Editing a minibinder against aminopeptidase 2

The target is bacterial aminopeptidase 2: MTDPRVTKWAQVLVDYSLAVQPEQLVVINGTPLAAPLIRAVYRLVLERGAHPVVQVTLPGLAEEFYKTANERQLTFITPDERIGPEQADALLRILSESNTRALTGIDPARQQLAQRARTELRQTYLERAAEGKLNWCVTLYPTEAYAQDAEMSLAEYEEFVLRACLLDREDPVAAWQEQAREQARLIAWLADKREVHVRAPDTDLRLSIAGRRFVSADGRRNFPDGEIFTGPIEDSVEGTIRFSYPSMVQGRRVEDIRLWFEGGRVVKATAARNEEFLHAMLETDEGARYVGEFAFGLNRAITRFTGNILFDEKIGGTLHLAIGAGYPETGSRNRSAVHWDMICDLRHQSEVWIDGQLFMKDGEILI

The starting design is a 74-residue minibinder: KESYELQVIKDIYGVVKNPELREMVFEMVVDGEIDDEKIEELLELMREEGYSEEDVEFVEKLLRHFMRWKERRR

The site on the target includes a helical face from Arg116 to Glu131, an acidic cluster of Glu227, Glu293 and Glu313, and a loop-rich stretch from Ala325 to His339. All structures and binding effects here are predicted by computation, not measured in a lab. Each trial edits the template, meaning the best design so far.

Problem: What does E2L/H65Q do to the starting design?

Solution: Predicted affinity is higher, and both edits enter the template. Near the binder's N-terminus, Leu2 keeps glutamate's contacts with target Leu126 and Trp136 and adds Tyr125, plausibly a better match for these hydrophobic neighbors. In helix 4, Gln65 trades histidine's hydrogen bond to target Glu127 for bonds to Thr124 and the Glu120 backbone. Either edit could be responsible.

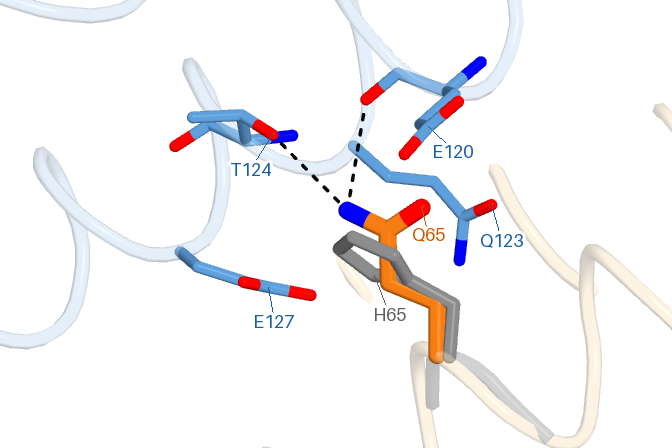
H65Q beside target Glu120, Gln123, Thr124 and Glu127, with the old side chain gray, the new one orange and target residues blue. Only one of the repeated predictions is pictured each time, with dashes for its possible hydrogen bonds; the text counts only contacts that most of the models share.

Problem: How does E5Y, in helix 1, fare?

Solution: It raises predicted affinity and is kept. Both side chains rest against target Pro328, but an aromatic ring probably suits proline's nonpolar surface better than an acid does.

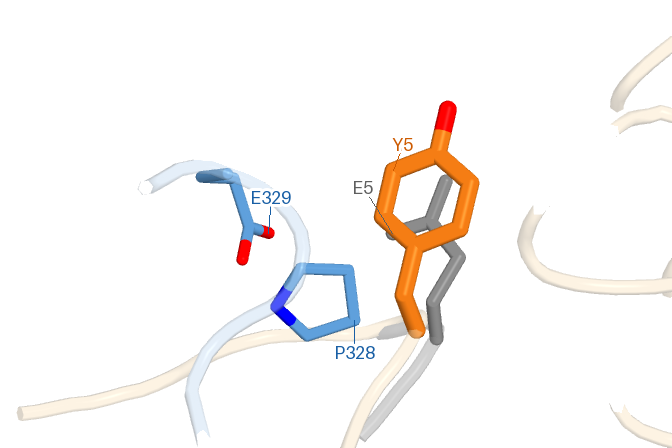
E5Y beside target Pro328 and Glu329.

Problem: What happens with Y4R/E54D/L62I?

Solution: Predicted affinity is far lower, so the template stands. Before the edits, binder Tyr4 touches target Leu126 and hydrogen-bonds to Gln123 and Glu127. Binder Glu54 and Leu62 engage the same face, at target Arg116, Thr119 and Gln123. The variant cannot be placed reliably, leaving no new contacts to interpret.

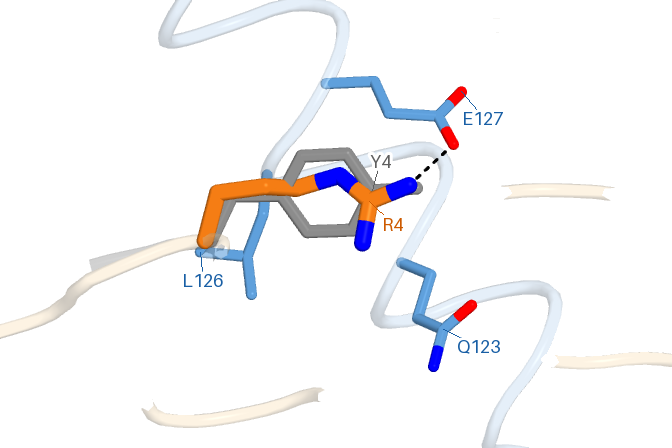
Y4R with target Gln123, Leu126 and Glu127.

Problem: What is the effect of L6M/F26K?

Solution: The pair gives much lower predicted affinity and is dropped. Binder Met6 keeps leucine's contact with target Tyr327 and adds Ala325. In helix 2, however, Lys26 loses phenylalanine's packing against target Arg333 and Arg335, which may repel it. The binder's nearby Val30 and Asp31 also lose their partners.

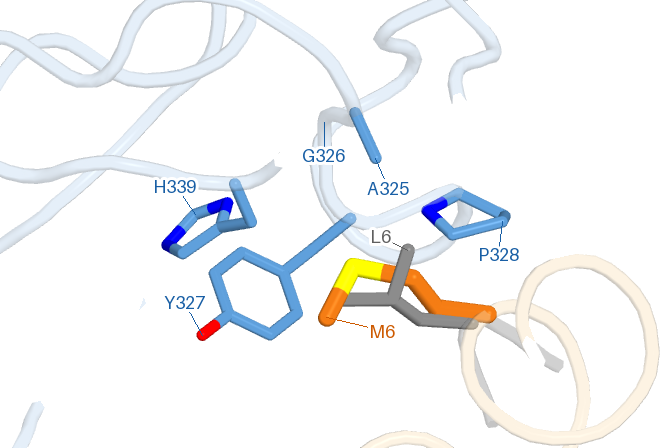
L6M near target Ala325, Tyr327, Pro328 and His339.

Problem: How does F26L/R72Y/R73E compare with the template?

Solution: Its predicted affinity is far lower, and nothing is kept. Binder Leu26 reaches target Arg335 but no longer Arg333. In helix 4, Tyr72 gives up arginine's salt bridges to target Glu127 and Glu131, while Glu73 loses only glancing contacts. Removing positive charge beside those acids may add to the cost of the lost ring.

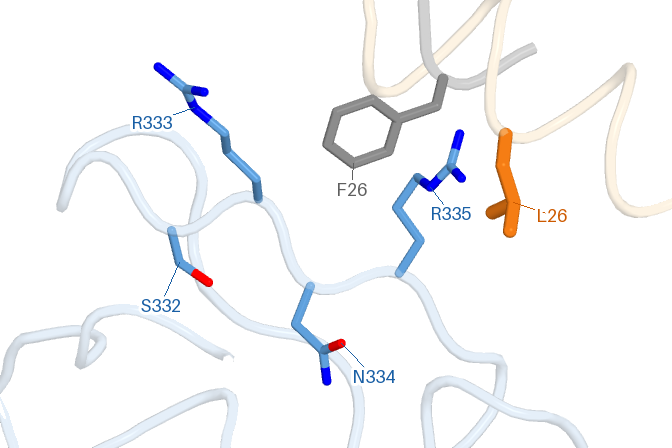
F26L beside target Ser332 through Arg335.

Problem: What does K10R/E23G change?

Solution: Predicted affinity is about the same, and the template stays. Binder Arg10 grazes target Ala337 and His339, where lysine has no lasting contact. Binder Gly23 only brushes target Arg335, which glutamate leans against. These changes may be minor, or may cancel.

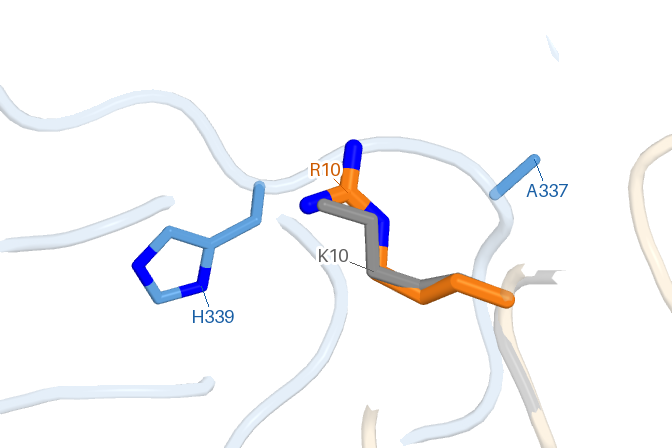
K10R near target Ala337 and His339.

Problem: What comes of Q7E/D11E/Q65R?

Solution: Predicted affinity ends up far lower, so the edits are discarded. Binder Glu7 loses glutamine's contact with target Arg122. Yet binder Glu11 keeps aspartate's salt bridge to that arginine and adds a hydrogen bond to target Thr119, and binder Arg65 forms a salt bridge with target Glu127. The contacts do not explain so large a fall.

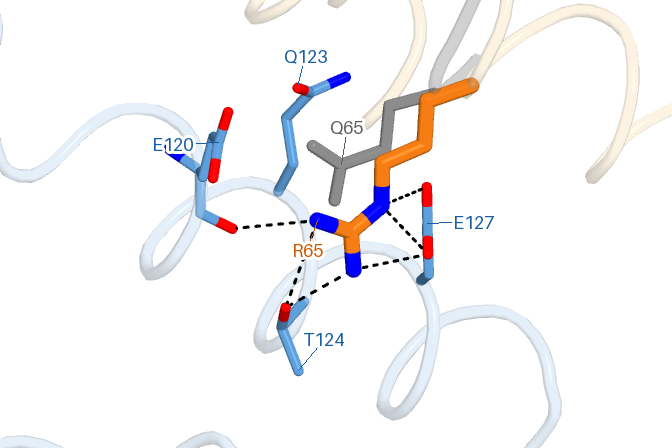
Q65R with target Glu120, Gln123, Thr124 and Glu127.

Problem: What does Y13F, which removes a hydroxyl from helix 1, do?

Solution: It sharply lowers predicted affinity and is not kept. Tyrosine lies across target Arg335, Ser336 and Ala337, whereas phenylalanine here meets only Ala337. Helix 2 contacts also rearrange, and binder Arg22 loses its salt bridge to target Asp285, suggesting an effect beyond the ring itself.

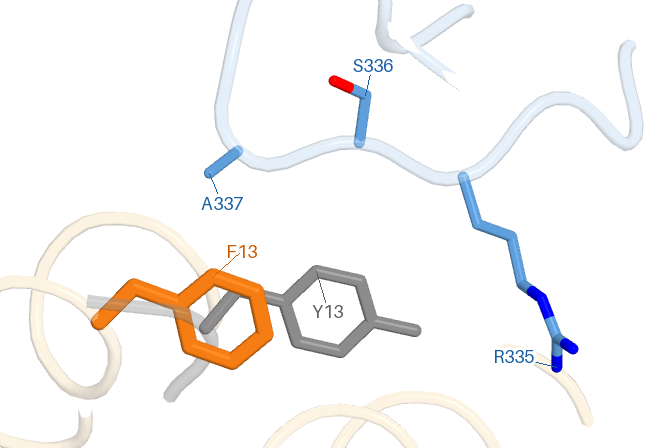
Y13F beside target Arg335, Ser336 and Ala337.

Problem: How does Q7E fare alone?

Solution: Predicted affinity is lower, so Gln7 stays. Glutamate still touches target Leu126 and now forms a salt bridge with Arg122. That pairing may not repay the cost of holding a charge against a hydrophobic residue.

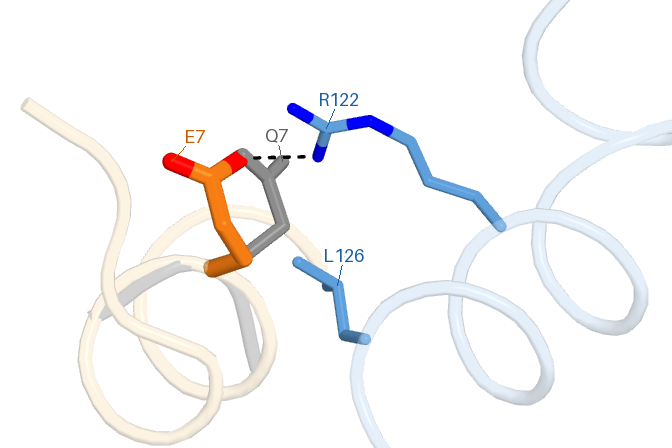
Q7E with target Arg122 and Leu126.

Problem: What follows from F26S/F58M?

Solution: Much lower predicted affinity follows, and the template stands. Binder Ser26 hydrogen-bonds to target Arg335 but loses Arg333. In helix 4, Met58 only skims target Arg116 and Thr119, where phenylalanine packs. Broad rings probably cover these arginines better, though the two edits cannot be separated.

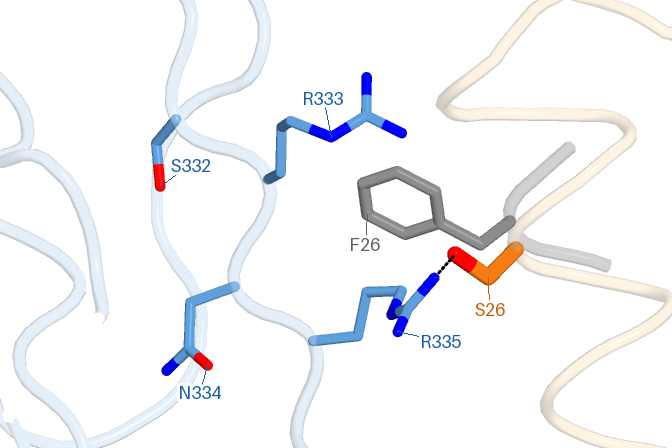
F26S beside target Ser332 through Arg335.

Problem: What happens with K10L/D11E/Y13F, all in helix 1?

Solution: Predicted affinity is higher, and all three join the template. Binder Leu10 settles against target Ala337, a contact lysine lacks, and binder Glu11 preserves the salt bridge to target Arg122. This time Phe13 retains tyrosine's contacts with target Arg335, Ser336 and Ala337. Since Y13F alone does badly, its new neighbors may help seat the ring.

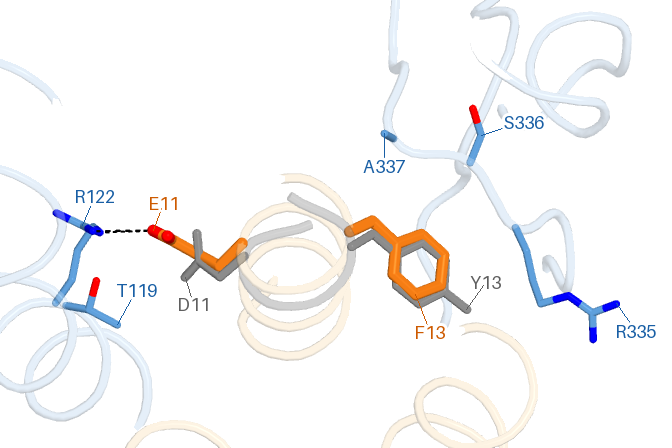
Y13F/D11E with target Thr119, Arg122, Arg335, Ser336 and Ala337.

Problem: How does the template respond to F13Y/R72Y?

Solution: Predicted affinity is far lower, and neither edit is kept. Binder Tyr13 touches the same residues as phenylalanine. Binder Tyr72 rests on target Glu131 but forfeits the salt bridges to it and Glu127. Both trials containing R72Y fare badly, which points to those bridges without isolating them.

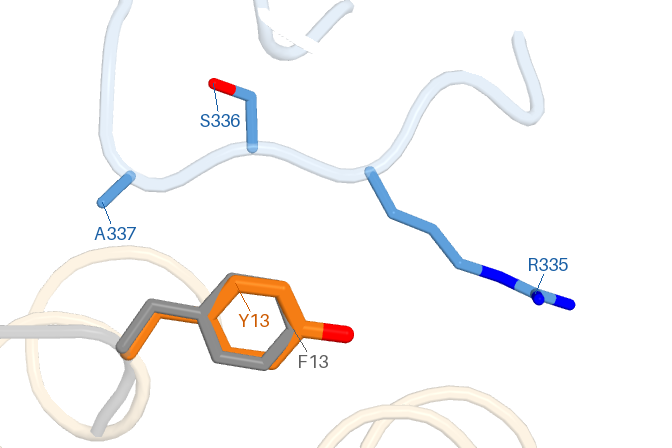
F13Y beside target Arg335, Ser336 and Ala337.

Problem: What does S3H/Y4E/Q65I do?

Solution: It lowers predicted affinity and is set aside. The binder shifts, although His3 keeps serine's hydrogen bond to target Glu329. Binder Glu4 pairs with target Arg122, abandoning tyrosine's hydrogen bonds to Gln123 and Glu127, and Ile65 cannot make glutamine's side-chain bonds. Losing this polar network may outweigh the new contacts.

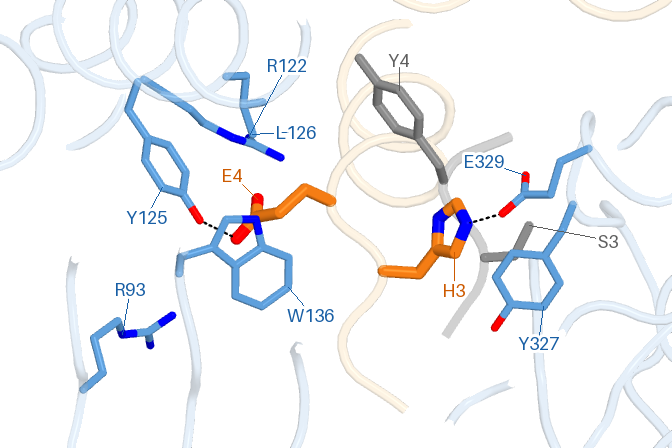
S3H/Y4E near target Arg122, Tyr125, Leu126, Trp136, Tyr327 and Glu329, with the old binder overlaid on the new pose.

Problem: What is the result of L2S/D31S/Q65E?

Solution: Predicted affinity is lower, leaving the template unchanged. Binder Ser2 keeps target Trp136 but loses Tyr125 and Leu126. Binder Ser31 drops the salt bridge to target Arg333, and Glu65 puts a negative charge beside target Glu127. Any of these could contribute.

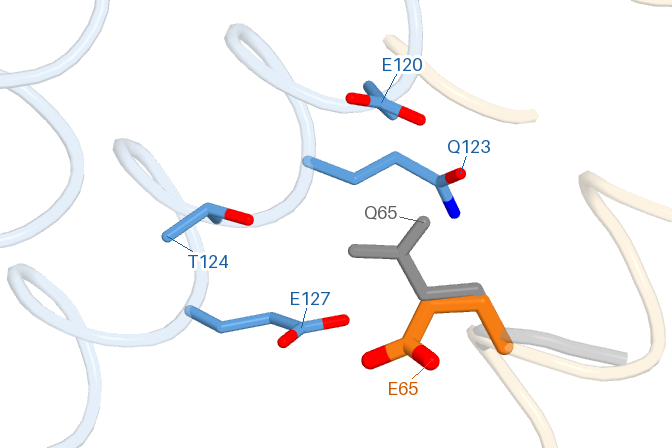
Q65E with target Glu120, Gln123, Thr124 and Glu127.

The best design carries E2L/E5Y/K10L/D11E/Y13F/H65Q and has far higher predicted affinity than the start: KLSYYLQVILEIFGVVKNPELREMVFEMVVDGEIDDEKIEELLELMREEGYSEEDVEFVEKLLRQFMRWKERRR

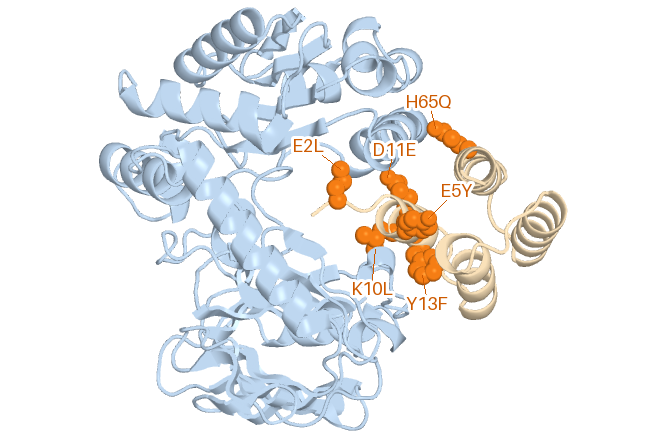
The final complex, with the target pale blue, the binder pale orange and side chains that differ from the start as orange spheres.

The predictions favor a binder with nonpolar or aromatic side chains early in its sequence: Leu2 against target Tyr125, Leu126 and Trp136, Tyr5 on target Pro328, and Leu10 with Phe13 at target Ala337. Binder Phe26 and Phe58 lay rings against target arginines. Along the target's helical face, the favored design uses uncharged polar side chains: Tyr4, Gln7 and Gln65.

Complementary charges complete the modelled interface. Binder Lys1, never edited, sits in the target's acidic cluster. Binder Glu11 and Asp31 meet target Arg122 and Arg333, and binder Arg72 bridges target Glu127 and Glu131.

The predictions argue most directly against Q7E, and against Y13F without its accompanying edits. With less certainty, because those edits come in groups, they also discourage shrinking Leu2, charging position 4 or 65, removing the ring at 26 or 58, and giving up the positive charge at 72.